The target is the acyl-coenzyme A thioesterase THEM4 from a Bacteroidota bacterium: MRKIINPYDTLPGSHCFGCSKQNLQGLQMEFYEEGEEIISRWTPKRAFQGYNNVLHGGIQATLMDEIASWLVYVKMLTAGVTSKLDIRYKKPVPIDQGALELRAKINEVKRNLVFISIVLYDAEKNLCSQAEAVFFTYSREYSQKHLGYPENPNLYEEEA

The starting design is a 70-residue minibinder: QEEEEEMRRRLEELSELLEELMYELAMEYLEAMERGDEEMEERLERAMDSVDEAMDEVAAMMEMLEAAAQ

The two are predicted to dock like this:
């Protein structure tokens, strides 16, 4: 399992709600690659609850969207945008039990469309929600000019 | 040199318009797949192929201008 480098973490003004360490009000997600999957382990905070002790469904959607974006970033080597995110909420996610685990993988690529499956497990490893996402990918040149995709991506820590 | 610079700008603009068109075609393609409209899927695939070919040629022309500038 390899940790994915966030190239934006050291840039002044970096403030992504999902992954920026500089956004103290954000989710500050981190990501790892294991085989065909991207994995994120994330600990809920009280600030993100909906009903008492239940993680807000909108925050779950944000977590899923963000891991899908990073899946595209490392597997397609470009940036893309969310076209569709279809979520099924199966069980409430408690916020007081420790880290969640999200896993995302590509099911299929058709032209510029990337079809992605995402699962979310609570700290006790119960499957709590899942999603199917569709991302549209831009050419790498376009994503570098307009979406900040790095020209020489250093994708993983310990890359030598 | 001024003419080559203007050509490069126009090709870059065209390249970006082709990317935007590809996005629109891909959204129609996704909708056609979801409703099972196979004839429209095939037509959209052919349209997207044509856009891909145009993007490849524009990229090649920009590379030629970049090489000539060095």
């Amino acid at each position: 399992m390899r940790k994915i480098i966030n190239p934006y973490d050291t840039l002044p003004g970096s403030h992504c709600f999902g992954c920026s360490k500089q956004n103290l009000q954000g989710l500050q997600m981190e990501f790892y690659e294991e085989g065909e999957e991207i994995i994120s382990r994330w600990t809920p905070k009280r600030a993100f609850q909906g009903y008492n002790n239940v993680l807000h469904g909108g925050i779950q959607a944000t977590l899923m969207d963000e891991i899908a974006s990073w899946l595209v970033y490392v597997k397609m080597l470009t940036a893309g945008v969310t076209s569709k995110l279809d979520i099924r909420y199966k069980k409430p996610v408690p916020i007081d039990q420790g880290a969640l685990e999200l896993r995302a993988k590509i099911n299929e690529v058709k032209r510029n469309l990337v079809f992605i499956s995402i699962v979310l497990y609570d700290a006790e490893k119960n499957l709590c929600s899942q999603a199917e996402a569709v991302f549209f990918t831009y050419s790498r040149e376009y994503s570098q000019k307009h979406l900040g995709y790095p020209e020489n991506p250093n994708l993983y820590e310990e890359e030598a | 040199q001024e003419e080559e610079e203007e050509m490069r700008r126009r090709l870059e603009e065209l390249s970006e318009l082709l990317e935007e068109l590809m996005y629109e075609l891909a959204m129609e393609y996704l909708e056609a797949m979801e409703r099972g409209d196979e004839e429209m899927e095939e037509r959209l695939e052919r349209a997207m192929d044509s856009v891909d070919e145009a993007m490849d040629e524009v990229a090649a022309m920009m590379e030629m201008l970049e090489a000539a500038a060095q």

The site centers on a hydrophobic strand surface formed by the target's Val81, Leu113, Phe115, Val134 and Phe136, bordered by the basic Lys84, Lys110 and Arg111. A loop bearing Tyr138 and Ser139 leads into a helix bearing Glu141, Tyr142, Lys145 and His146. The binder's first helix lies across this site, while its second meets Arg111. Below, residues numbered up to 70 are the binder's, and higher numbers are the target's. All structures and binding effects here, however believable, are computed rather than measured.

The first mutant has isoleucine in place of Tyr23 and tyrosine in place of Met27, and its modeled complex suggests looser binding than the starting design. Both positions still touch Phe136, but Ile23 trades Val81 for Tyr138, and Tyr27 gives up Ser83. Glu19 also loses its hydrogen bond to the Ser139 backbone, so the new shapes may unsettle the first helix.

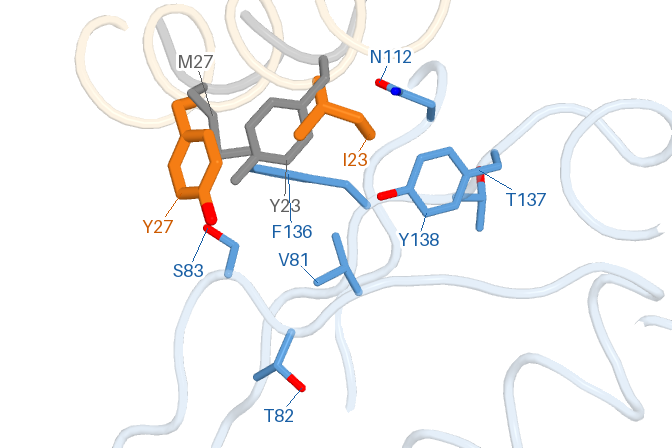
Ile23 and Tyr27 (orange) replace the old side chains (gray) near target residues (blue) including Val81, Ser83, Phe136 and Tyr138. The close-ups each come from a single predicted structure, whose polar contacts are dashed; a bond that most other predictions lack is treated as absent in the text.

With arginine in place of Tyr23, tyrosine in place of Met48 and threonine in place of Asp49, predicted recognition is poorer. Arg23 gains a hydrogen bond to Tyr138 and Tyr48 one to Asn112, but the Val81 contact goes, and Thr49 offers Arg111 a hydrogen bond instead of a salt bridge. Placing a charge against hydrophobic Phe136 may cost more than the new bonds repay.

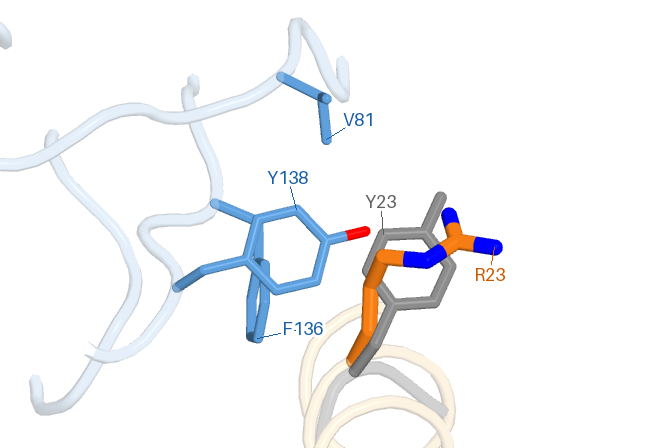
Arginine in place of Tyr23, with the target's Val81, Phe136 and Tyr138.

In silico, aspartate in place of Glu16 and serine in place of Met33 should leave affinity about the same. Asp16 keeps the contacts with Tyr142 and His146 and adds a salt bridge to Lys145, while the short Ser33 no longer reaches Lys110. A gain and a loss may cancel.

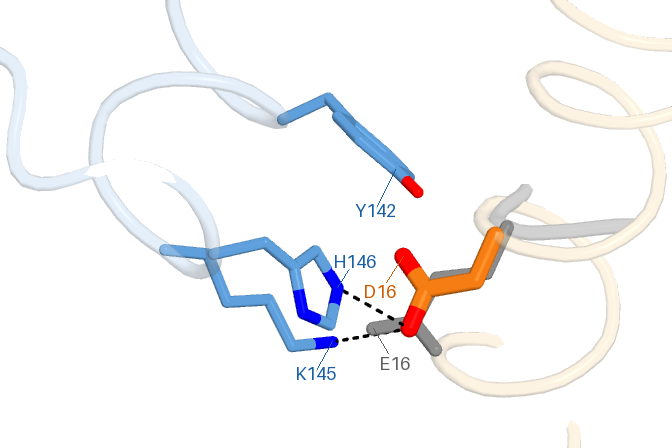
Aspartate in place of Glu16, with the target's Tyr142, Lys145 and His146.

With asparagine in place of Glu12, tyrosine in place of Met22 and tryptophan in place of Ala26, the binder is expected to bind far worse. No reliable pose emerges, so the new contacts are unknown. Glu12 only grazes Lys145 in the starting design, whereas Met22 and Ala26 lie against Phe136, where bulky rings may not fit.

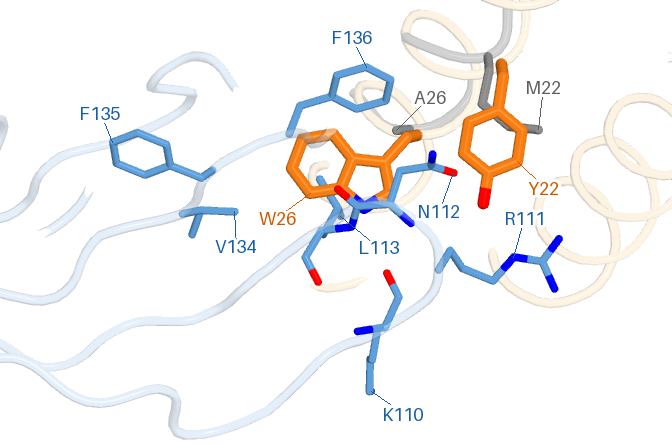
Tyr22 and Trp26 laid onto the earlier pose, near the target's Asn112, Leu113 and Phe136.

The prediction for phenylalanine in place of Tyr23 and isoleucine in place of Asp49 is essentially no change in binding. Phe23 keeps Phe136 but leaves Val81. Ile49 rests against Arg111 without the former salt bridge, and Glu41 pairs with Lys110. Neither the tyrosine hydroxyl nor the charge at position 49 appears indispensable.

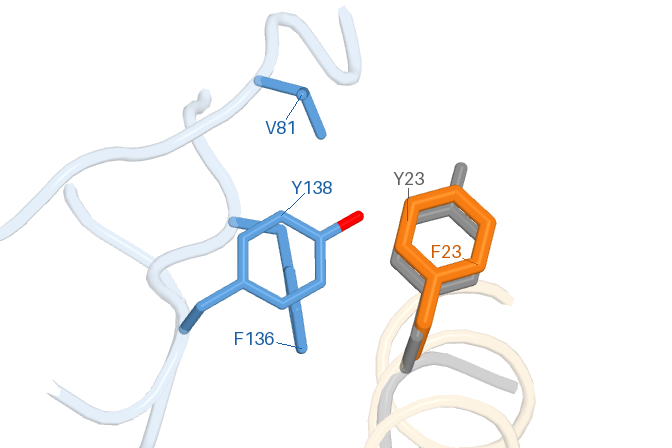
Phenylalanine in place of Tyr23, with the target's Val81, Phe136 and Tyr138.

Modeling suggests that aspartate in place of Glu16 and alanine in place of Leu17 tighten binding, making this the best design so far. Asp16 again adds the Lys145 salt bridge, this time with Met33 intact. Position 17 has no lasting target contact before or after, so the bridge is the visible explanation, though Ala17 may help indirectly. Both substitutions are carried forward.

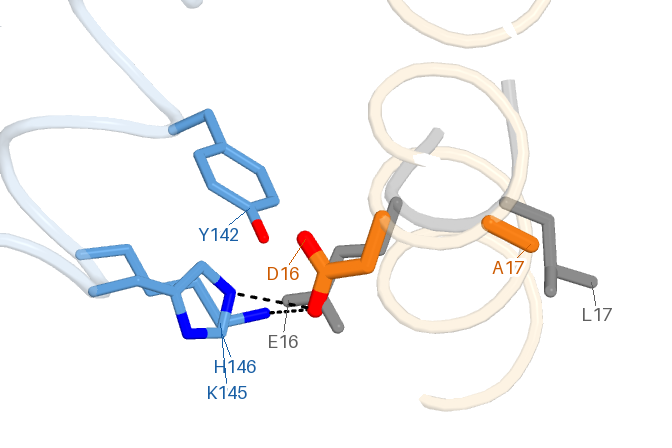
Asp16 and Ala17 replacing glutamate and leucine, with the target's Tyr142, Lys145 and His146.

In the mutant with valine in place of Glu20, serine in place of Met27 and tryptophan in place of Met48, computed recognition is far poorer than in the best design so far. Val20, like the glutamate, only brushes Tyr142. Trp48 adds contacts with Asn112 and Leu113, but Ser27 loses Ser83 and Phe136, and Tyr29 leaves Arg111. Lost packing or crowding near Arg111 could be responsible.

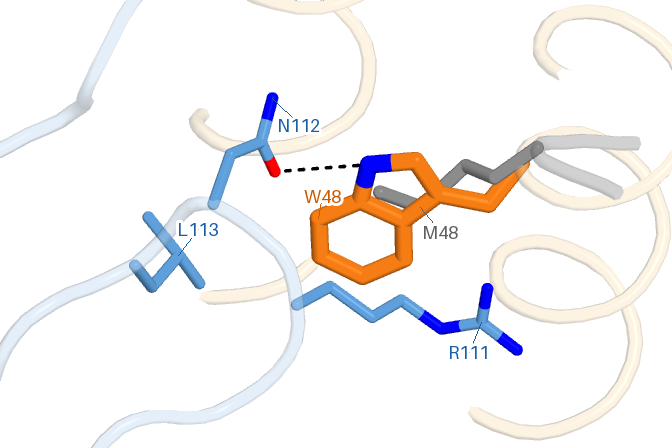
Tryptophan in place of Met48, with the target's Arg111, Asn112 and Leu113.

By computation, lysine in place of Glu45 and tyrosine in place of Met48 should lower affinity sharply. Position 45 still skims Arg111 and position 48 still lies against it, but that arginine loses its salt bridge with Asp52 and its contact with Tyr29. A nearby positive charge, a larger ring, or both may disturb it.

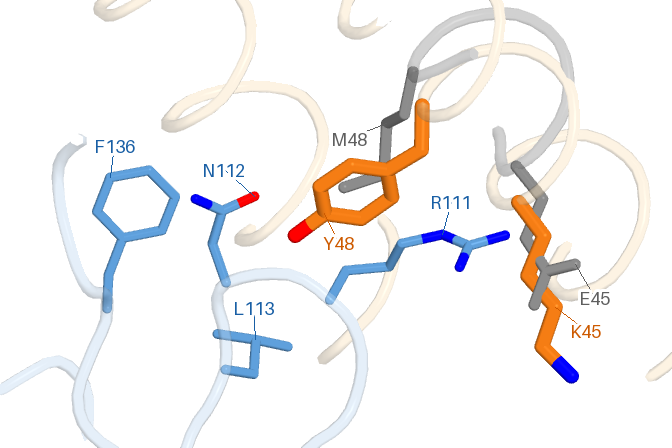
Lys45 and Tyr48 replacing glutamate and methionine, near the target's Arg111, Asn112 and Leu113.

Given asparagine in place of Glu45 and lysine in place of Met62, the binder is expected to bind about as well. Asn45 turns a marginal contact with Arg111 into a hydrogen bond, and position 62, previously unengaged, forms a salt bridge with Glu141. Glu12 pairs with Lys145 but also approaches Glu141, a repulsion that may offset the gains. This mutant is set aside.

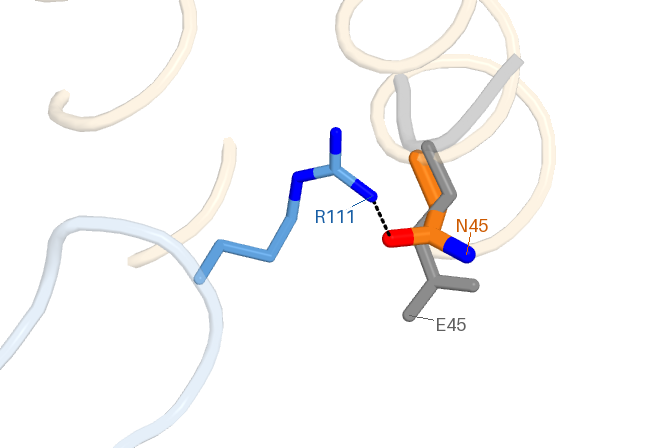
Asparagine in place of Glu45, with the target's Arg111.

For proline in place of Glu19, glutamine in place of Glu45 and leucine in place of Asp49, the prediction is a large loss of binding. Pro19 touches Tyr138 and Tyr142 but forfeits the hydrogen bonds to Ser139. Lacking an amide hydrogen, it may also distort the helix, consistent with Asp16 losing its packing. Gln45 and Leu49 both lean on Arg111, without Asp49's salt bridge.

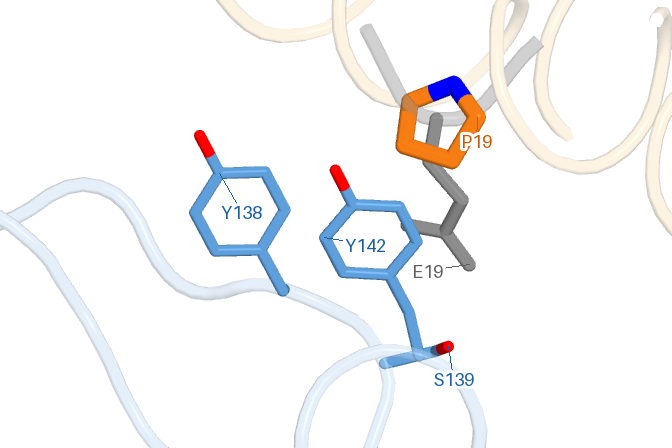
Proline in place of Glu19, with the target's Tyr138, Ser139 and Tyr142.

The modeled complex with leucine in place of Glu4, histidine in place of Tyr23 and asparagine in place of Glu45 suggests tighter binding. His23 leaves Val81 but keeps a ring against Phe136 and hydrogen-bonds to Tyr138, which seems to suit this boundary between greasy and polar surfaces. Asn45 bonds to Arg111, Glu12 pairs with Lys145, and position 4 stays off the interface. No single substitution can be credited, and all three pass into the best design so far.

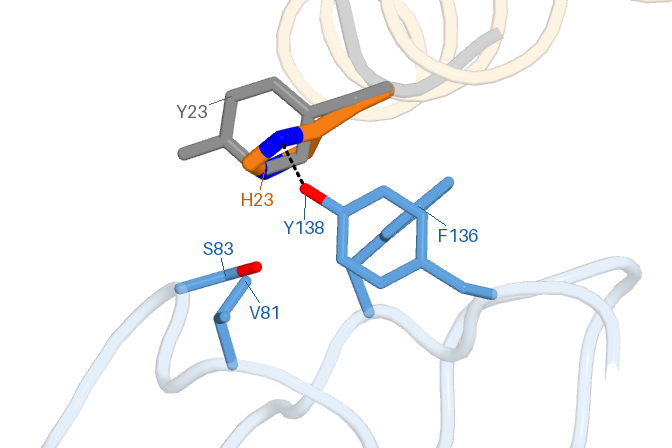
Histidine in place of Tyr23, with the target's Val81, Ser83, Phe136 and Tyr138.

With proline in place of Tyr29 and methionine in place of Glu34, predicted recognition is far poorer. Pro29 loses the tyrosine's contact with Arg111, and neutral Met34 cannot sustain the salt bridge to Lys84. Leu30 also leaves Val134, perhaps because proline bends the helix.

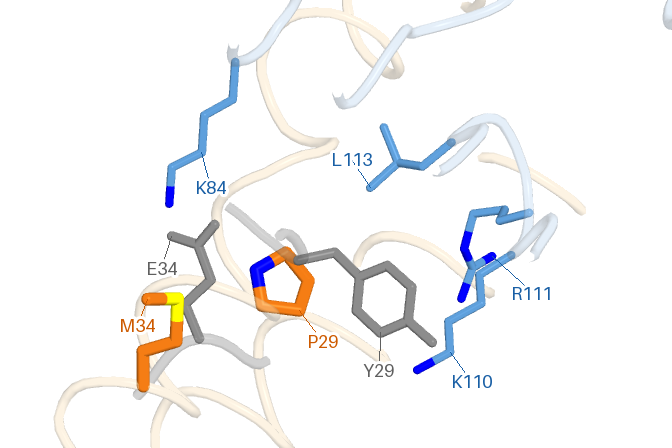
Pro29 and Met34 replacing tyrosine and glutamate, near the target's Lys84, Lys110 and Arg111.

In silico, tyrosine in place of His23, glycine in place of Ala26 and glutamine in place of Tyr29 should lower affinity. Tyr23 regains Val81 but loses the hydrogen bond to Tyr138, and Gln29 scarcely meets Arg111. Gly26 lacks the methyl group that sits against Leu113 and Phe136, and it may weaken the helix too.

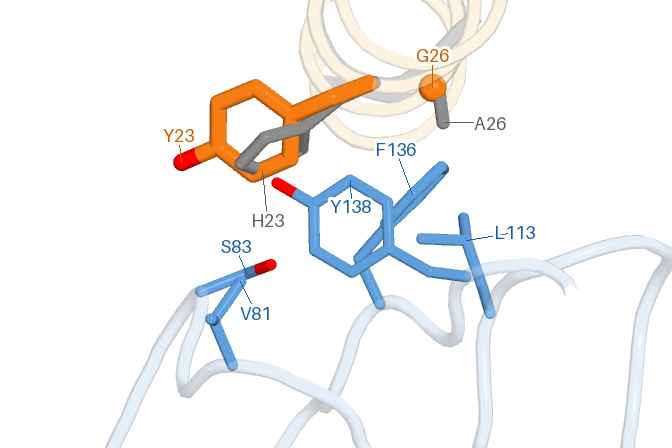
Tyr23 and Gly26 replacing histidine and alanine, near the target's Val81, Leu113, Phe136 and Tyr138.

With arginine in place of Asp16 and lysines in place of Glu20 and Met48, the binder is expected to bind far worse. Arg16 retains only packing against His146, and Lys20 loses the hydrogen bond that Glu20 by now makes to Tyr142. Lys48 sets a positive charge beside Arg111. Together they appear poorly matched to the site's basic borders.

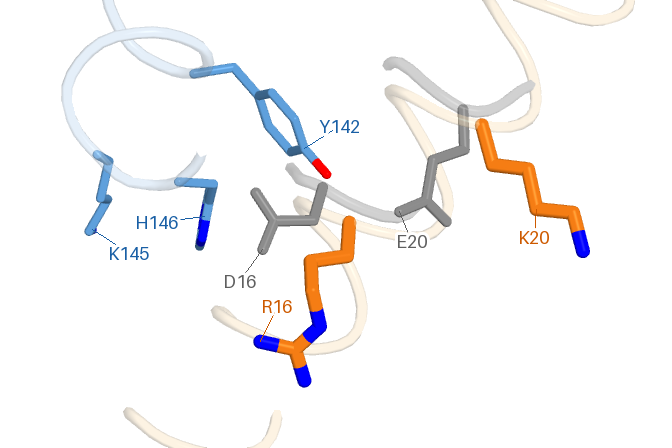
Arg16 and Lys20 replacing aspartate and glutamate, with the target's Tyr142, Lys145 and His146.

For aspartate in place of Glu12, valine in place of Met33 and arginine in place of Asp49, the computed result is a large loss of binding. Asp12 preserves the Lys145 salt bridge, Val33 loses Lys110, and Arg49 confronts Arg111 with a like charge. Since earlier mutants tolerate Ser33 and neutral Ile49, repulsion is the likeliest cause.

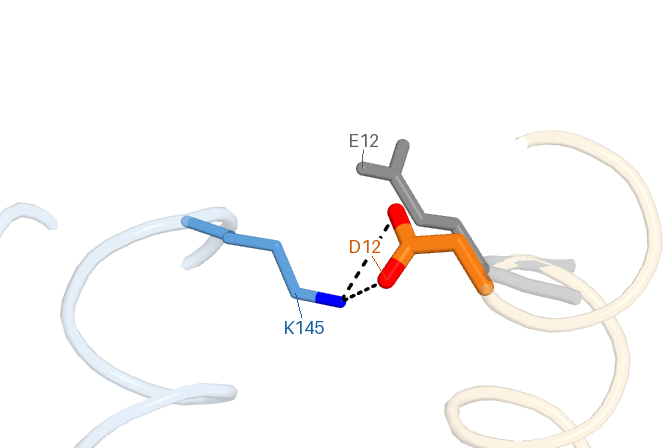
Aspartate in place of Glu12, with the target's Lys145.

Modeling suggests that glutamine in place of Glu41 and lysine in place of Met62 tighten binding, and both are kept. Unlike the methionine, Lys62 engages the target, pairing with Glu141, and Met33 adds contact with Phe115. Position 41 has no stable contact either way. The earlier repulsion between Glu12 and Glu141 does not appear, which may let the bridge count, though an indirect effect of Gln41 is possible.

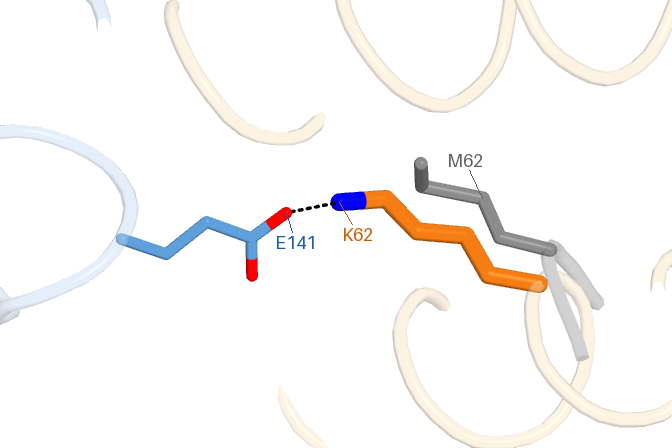
Lysine in place of Met62, with the target's Glu141.

This mutant is the best overall and is predicted to bind far better than the starting design. It carries Leu4, Asp16, Ala17, His23, Gln41, Asn45 and Lys62: QEELEEMRRRLEELSDALEELMHELAMEYLEAMERGDEEMQERLNRAMDSVDEAMDEVAAMKEMLEAAAQ

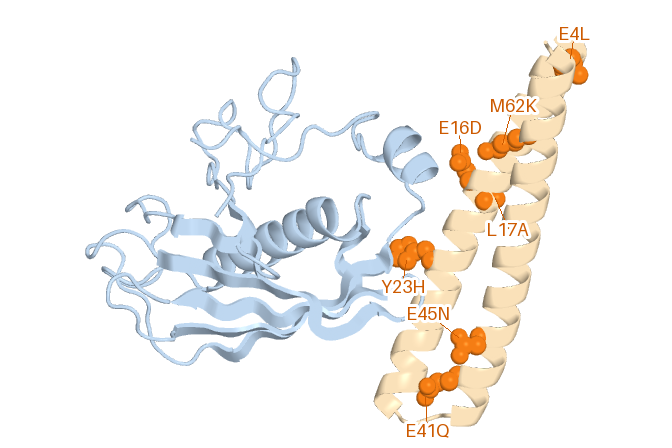
The final complex, with the target pale blue, the binder pale orange and the substituted side chains as orange spheres.

The predictions favor an unbroken first helix that lays Met22, Ala26, Met27, Leu30 and Met33 on the target's strand surface, with a small side chain at position 26. At position 23 they favor a ring against Phe136, with histidine also bonding to Tyr138. Around this center they favor complementary polar groups: Glu12 and Asp16 for Lys145, Glu19 for Ser139, Glu20 for Tyr142, Glu34 for Lys84, Asp52 and the more replaceable Asp49 for Arg111, and Lys62 for Glu141. Methionine is favored at position 48, against Arg111.

They disfavor mutants with proline in the first helix, bulky rings at positions 22 and 26, lost packing at 26 or 27, or positive charge facing Arg111 or Lys145. Because the substitutions come in groups, each of these preferences remains an inference.